Substitutions in a minibinder against a bacterial O-acetyl-ADP-ribose deacetylase

The binder covers a surface of this deacetylase made mostly of loops: a glycine-rich stretch, a tyrosine-bearing loop and a pair of valines, bordered by a helix that presents an arginine. The binder is a helical protein of 93 residues. All structures and binding effects here are computed rather than measured, and may be mistaken.

Target sequence: MGLQFIKGDITEIKADVIVNAANTELKHGGGVARAILLKGGKIIQEESDKIGWVDLGDFAITSAGNLKAKKIVHIPTIDYKNSKKISYSMLESVLIKVFSWCKENKMKSIALPLLGTGVVGLEKERAKEIIKKVARDFEDLDVMVVEK

Starting binder sequence: SEQEELRREAEEILELIEKLEEKVEKAKTLEERARHLLFMQLALAELSGFLEEEKALSPEARRELERRRDELERVARRFAPPVAAAQARQARQ

The two are predicted to dock like this:
């Protein structure tokens, strides 16, 4: 149905899924990840610690704590241990995986930040074009791209 | 306690920065060093954002963490000129 670009605080958005811009260690120390941890509560970090690691190009799922969501999808954009960061092709691939997971699990809405565009350095317009491209194949999923 | 949690979280970021510093020091090529230096600088920026945003952190802990961050920033700057020069040569080719 819809792809929307919204200005706001992703931690205040009501959606079935909220996407976290994570690192591969799932240590939620800064940026969107820290905001999600502070608003959602420490259960998010506790569940993340049990998972332990997620490669670039993949994702992990936790409960959403106090956020207005059913689940948090953690998409790593930076790998500090191996000094790697998400590429545009990985972003496209992981979004296809995540939106497919949403369809398979009957999630009707998803809110995500502009992954990889802060300190990681992906250009915003290219990241937006990738999100638009992937979203076209998932018409039954309401996609909200949240920019602060 | 909230104060203990904040200090632990900052320490985790500092430990990450220190591990990246080791990789910068041990790098075998200028390309490898540039890559690790970039990520060290990204982690330093994350710590700076943490310190700016966390108002509950005590003034004493903030000053100590800022001192440690500043020392690591000085280390990173020592590696930056050789890496920048190598990158400029590559761009000209």
């Amino acid at each position: 149905m819809g792809l929307q670009f919204i200005k706001g605080d992703i931690t205040e958005i009501k959606a079935d899924v909220i996407v976290n811009a994570a690192n591969t260690e799932l240590k939620h120390g800064g940026g969107v990840a820290r905001a999600i941890l502070l608003k959602g509560g420490k259960i998010i970090q506790e569940e993340s610690d049990k998972i332990g690691w997620v490669d670039l190009g993949d994702f992990a799922i936790t409960s959403a704590g106090n956020l207005k969501a059913k689940k948090i999808v953690h998409i790593p954009t930076i790998d500090y241990k191996n000094s790697k960061k998400i590429s545009y092709s990985m972003l496209e691939s992981v979004l296809i995986k995540v939106f497919s997971w949403c369809k398979e699990n009957k999630m009707k809405s998803i809110a995500l930040p502009l992954l990889g565009t802060g300190v990681v350095g992906l250009e915003k317009e290219r990241a937006k074009e990738i999100i638009k491209k992937v979203a076209r194949d998932f018409e039954d999923l309401d996609v909200m791209v949240v920019e602060k | 306690s909230e104060q203990e949690e904040l200090r632990r979280e900052a320490e985790e970021i500092l430990e990450l920065i220190e591990k990246l510093e080791e990789k910068v020091e041990k790098a075998k090529t200028l390309e490898e060093r540039a890559r690790h230096l970039l990520f060290m600088q990204l982690a330093l920026a994350e710590l700076s954002g943490f310190l700016e945003e966390e108002k509950a952190l005590s003034p004493e802990a903030r000053r100590e963490l800022e001192r440690r961050r500043d020392e690591l920033e000085r280390v990173a700057r020592r590696f930056a000129p050789p890496v920048a020069a190598a990158q400029a040569r590559q761009a000209r080719q």

Substitutions are always in the binder. Each mutant is compared with its parent, the best design so far, beginning with the starting sequence.

Does A43W leave binding intact?

Result: No, it is predicted to impair binding severely. In the parent, A43 on helix 2 rests against the target's Y80. With tryptophan there, the binder has no reliable placement on the target. Alanine probably lets the helix lie close to the tyrosine ring, leaving too little room for an indole.

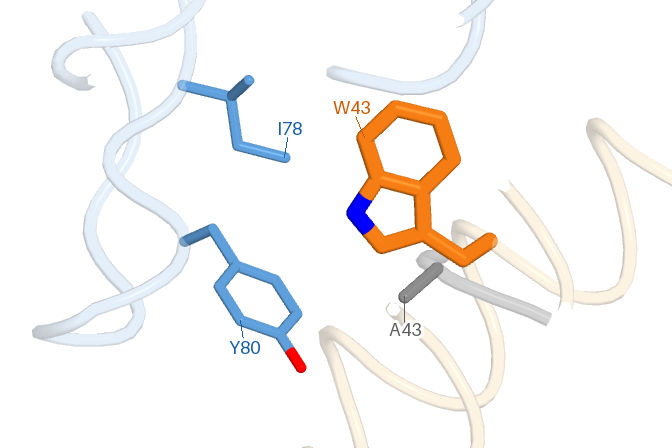
A43W beside target I78 and Y80, with the old side chain gray, the new one orange and target residues blue. Throughout, dashed lines are the polar contacts of just the one model drawn; the discussion ignores those that don't recur across predictions.

What is the expected affinity change for I13L+R35L?

Result: A predicted decrease. I13 on helix 1 only grazes target G29, while R35 on helix 2 lies against target S83. The mutant's binding mode is uncertain, so its new contacts are unknown. Leucine may be a poorer neighbor than arginine for a polar loop, but the altered branching at position 13 could also be responsible.

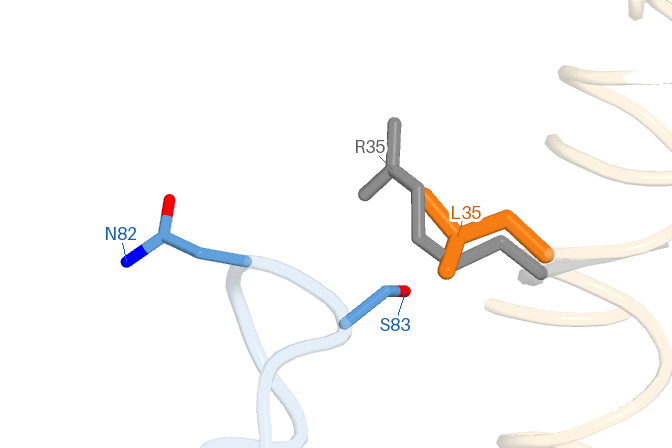
R35L near target N82 and S83.

How does R35Y+F50R change binding?

Result: It erodes predicted binding sharply. The binder's R35 gives way to a stiff ring beside target S83, and F50, which leans on target R34 from helix 2, becomes positively charged. No convincing complex emerges. Repulsion between the new arginine and target R34 is plausible, though neither substitution is tested alone.

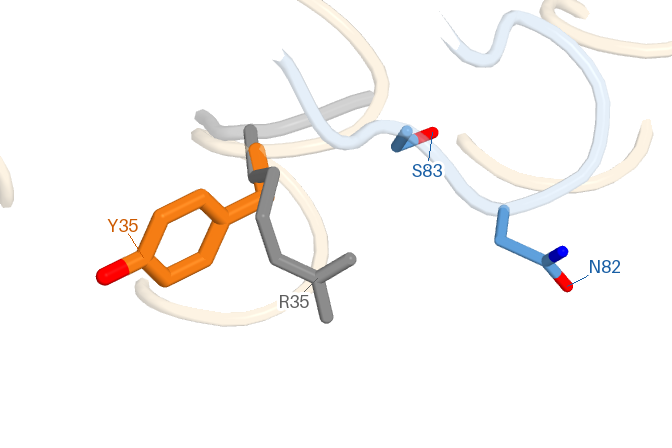
R35Y near target N82 and S83.

Is K23Y+E54S a gain-of-affinity mutant?

Result: No, predicted affinity falls steeply. K23 on helix 1 hydrogen-bonds to the backbone of target K81, and E54, in a binder loop, packs and forms a salt bridge with target R34. The mutant finds no dependable pose. Tyrosine lacks lysine's flexible reach and serine is short and neutral, so polar links may be lost at both ends of the interface.

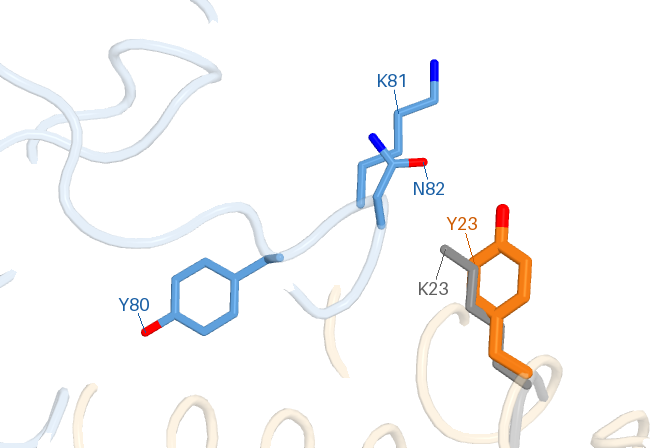
K23Y laid onto the parent's pose, near target Y80, K81 and N82.

Does binding survive F39P+E46T?

Result: No, the prediction is a severe impairment. Both positions are on helix 2. F39 nestles among target I78, Y80, S83, K84 and K85, while E46 touches target G29 and hydrogen-bonds to Y80. The mutant cannot be placed with confidence. Proline removes the ring and may distort the helix, and threonine is probably too short to replace glutamate.

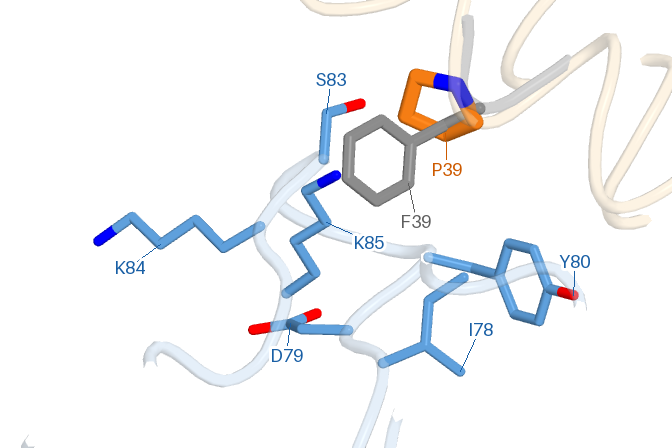
F39P laid onto the parent's pose, beside the target loop from I78 to K85.

What affinity change is expected for F39V+E54Q?

Result: A large predicted decrease, with no well-defined complex. Valine is hydrophobic but probably cannot span the target's I78–K85 loop as F39 does. Glutamine keeps the length of the binder's E54 but lacks the charge for its salt bridge with target R34. Either loss could account for the outcome.

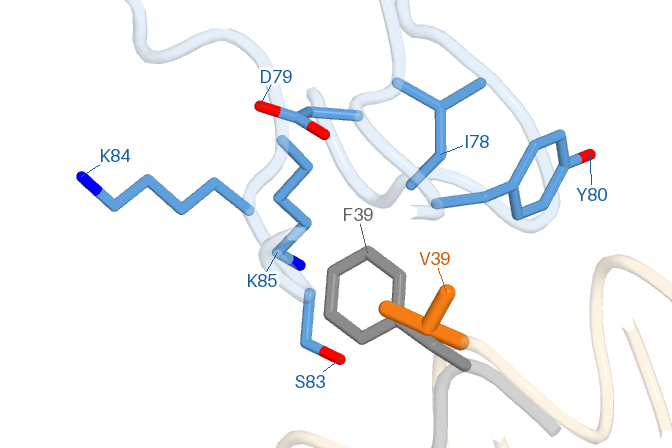
F39V beside target I78, Y80, S83, K84 and K85.

Briefly, what does E9Y+E46I do to binding?

Result: It greatly weakens predicted binding. In the parent, E9 on helix 1 forms a salt bridge with target R34, and E46 hydrogen-bonds to target Y80. Tyrosine has no charge for the first role and isoleucine no polar group for the second. That may explain why the mutant has no settled pose, although the two effects cannot be separated.

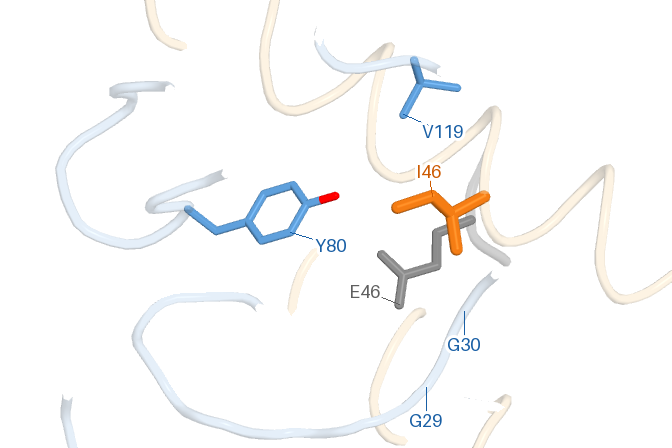
E46I among target G29, G30, Y80 and V119.

Is P81A a gain-of-affinity substitution?

Result: Yes, predicted affinity improves greatly. The binder's position 81 lies on helix 3 and makes no lasting target contact as either proline or alanine. Elsewhere, the backbone of binder L42 gains a hydrogen bond to target Y80. The effect is presumably indirect: alanine suits a helix better than proline and may help the fold present helix 2. This mutant becomes the parent.

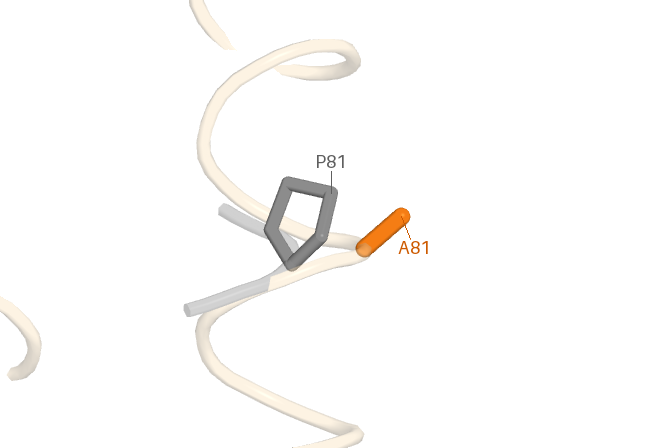
P81A, with no target residue close enough to be drawn.

Does F50E+E54M leave binding intact?

Result: No, modelled binding is badly impaired. In this parent, F50 lies against target G29 and R34, and E54 forms a salt bridge with R34. The mutant removes the ring and moves the negative charge to position 50, and its placement becomes unreliable. An acid near the arginine apparently cannot replace the original pairing of ring and salt bridge.

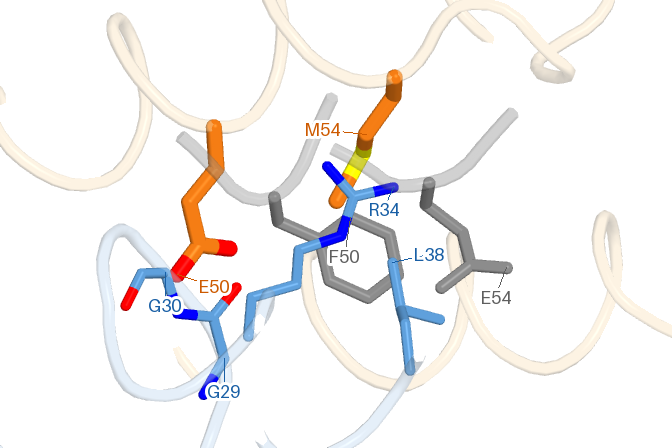
F50E+E54M near target G29, G30, R34 and L38.

What is the expected affinity change for E9D+L42F?

Result: A predicted increase. The binder's D9 keeps the salt bridge to target R34 and now packs against it too. On helix 2, L42 touches target V119, whereas F42 also reaches I78, Y80, K85 and V120 while keeping the backbone hydrogen bond to Y80. The larger ring seems to fill this mostly hydrophobic patch better, but the aspartate may share the credit. Both substitutions are carried forward.

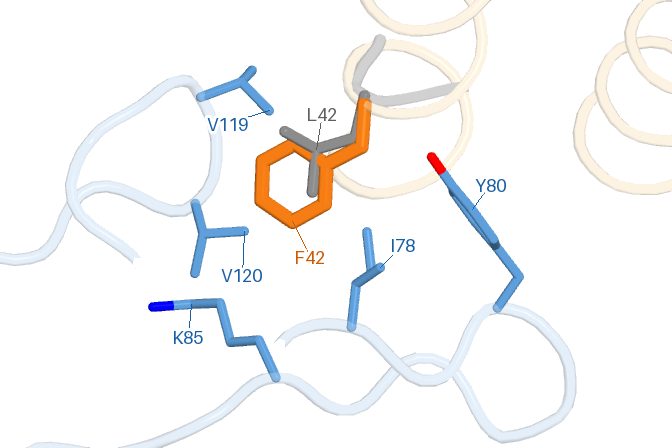
L42F among target I78, Y80, K85, V119 and V120.

In short, how does F39N change binding?

Result: It erodes predicted binding drastically. The parent's F39 still sits among target I78, Y80, S83, K84 and K85, and asparagine leaves the binder without a credible pose. This single substitution shows that position 39 matters in its own right. A small polar amide probably cannot replace a broad ring lying against isoleucine and the hydrocarbon stems of lysines.

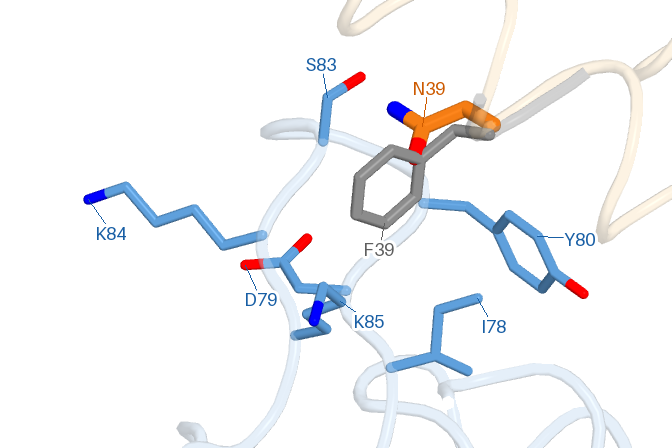
F39N laid onto the parent's pose, beside the target loop from I78 to K85.

Does F39N+E54D bring a gain of affinity?

Result: No, computed affinity drops far below the parent's, and the complex is again ill-defined. The binder's E54 touches target R34 and L38 and forms a salt bridge with R34. Aspartate keeps the charge with less reach. Since losing the ring through F39N is enough for a large predicted drop, this mutant says little about E54D.

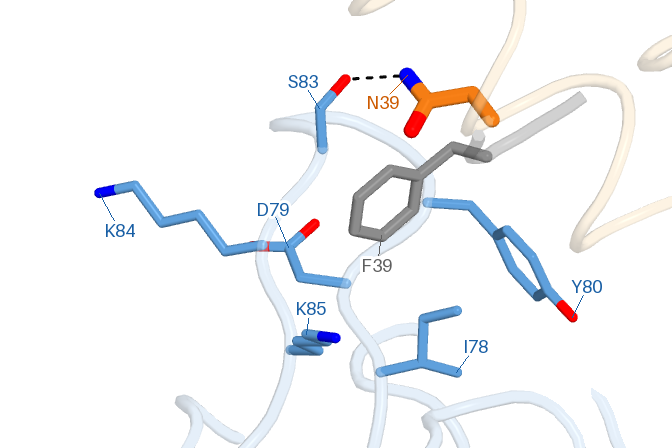
F39N beside target I78, Y80, S83, K84 and K85.

Is binding preserved in L16F+E53D?

Result: No, it is predicted to suffer heavily. L16 on helix 1 touches target Y80, while E53 on helix 2 lies against target R34 and forms a salt bridge with target K148. No trustworthy arrangement is found for the mutant. Phenylalanine may crowd the tyrosine, or aspartate may fall short of its partners.

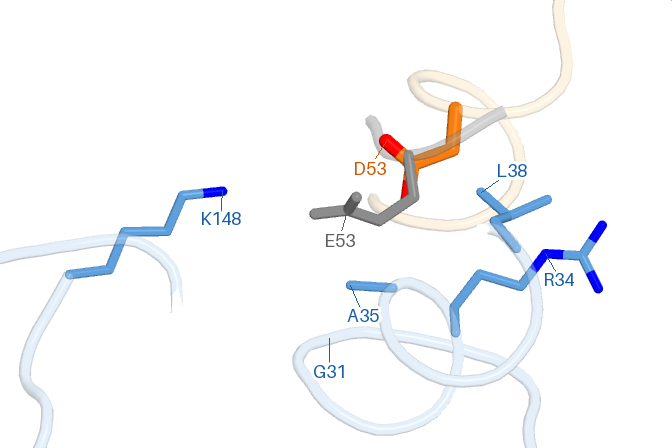
E53D near target R34, A35, L38 and K148.

What change in affinity is expected from I13H+F39Q?

Result: A large predicted decrease, with the binding mode unresolved. In this parent, I13 rests on target G29, and histidine puts a polar ring in its place. Glutamine at binder position 39 is longer than asparagine but still offers the target's I78–K85 loop no aromatic face. That fits the other replacements of F39, though histidine may contribute.

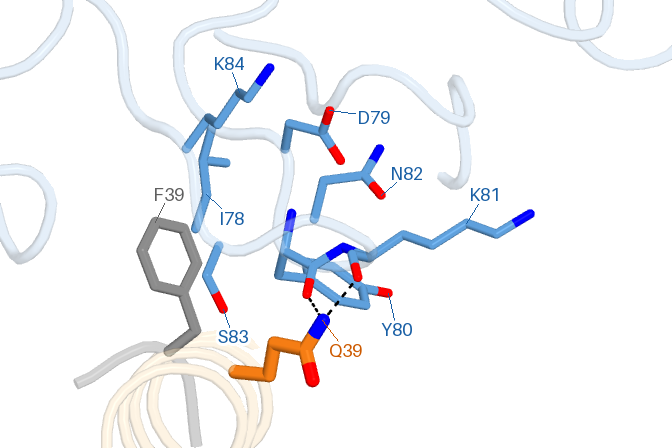
F39Q beside the target loop from I78 to K84.

How does L16V+E73R change binding?

Result: It boosts predicted binding. V16 touches target Y80 just as leucine does, and position 73 on helix 3 has no persistent target contact before or after. The binder's F39 and F42 both stop packing against Y80, so the contacts do not explain the gain. A smaller neighbor may suit the tyrosine, or the charge reversal may act indirectly. Both substitutions are kept.

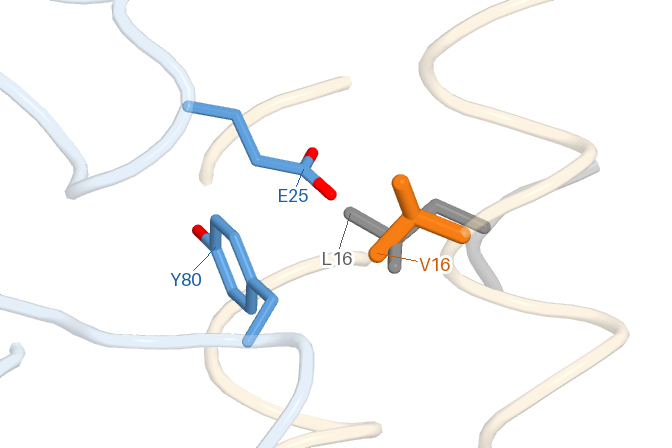
L16V near target E25 and Y80.

The best design overall is this last mutant, E9D+L16V+L42F+E73R+P81A relative to the start. It is predicted to bind far better than the starting design, with a confidently modelled interface.

Final binder sequence: SEQEELRRDAEEILEVIEKLEEKVEKAKTLEERARHLLFMQFALAELSGFLEEEKALSPEARRELERRRDELRRVARRFAAPVAAAQARQARQ

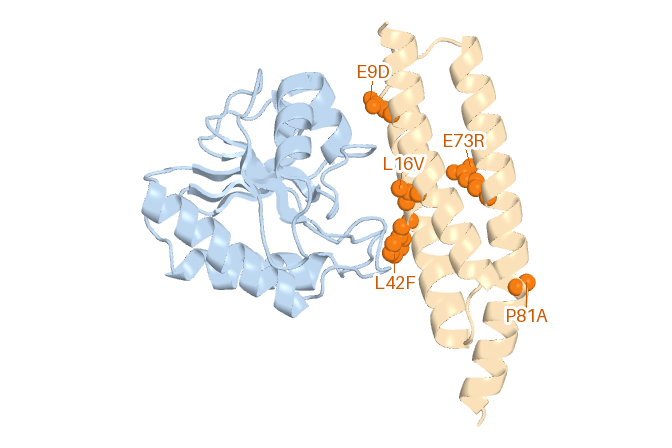
The final complex, with the target pale blue, the binder pale orange and side chains that differ from the start as orange spheres.

For this target, the predictions favor a binder whose helix 2 presents phenylalanine at 39 to the target's I78–K85 loop and a small residue at 43 to target Y80. Single substitutions support both preferences. They also favor alanine over proline at binder position 81, away from the interface.

The remaining preferences rest on paired substitutions and modelled contacts. Phenylalanine at 42 covers target I78, K85, V119 and V120. A modest aliphatic residue at 16 suits target Y80, and glutamate at 46 hydrogen-bonds to that tyrosine and to the backbone of target G29 and G30. Target R34 is met by acids at 9 and 54, with the binder's F50 and E53 packed alongside. The final design also keeps I13 against target G29, K23 bonded to the target's K81 backbone, and R35 and H36 beside target S83, while its E5 forms a salt bridge with target K42.

The predictions argue against bulk at 43, smaller or polar residues at 39 and, less certainly, a ring at 16, a charge at 50 or removal of the acids that meet target R34 and Y80.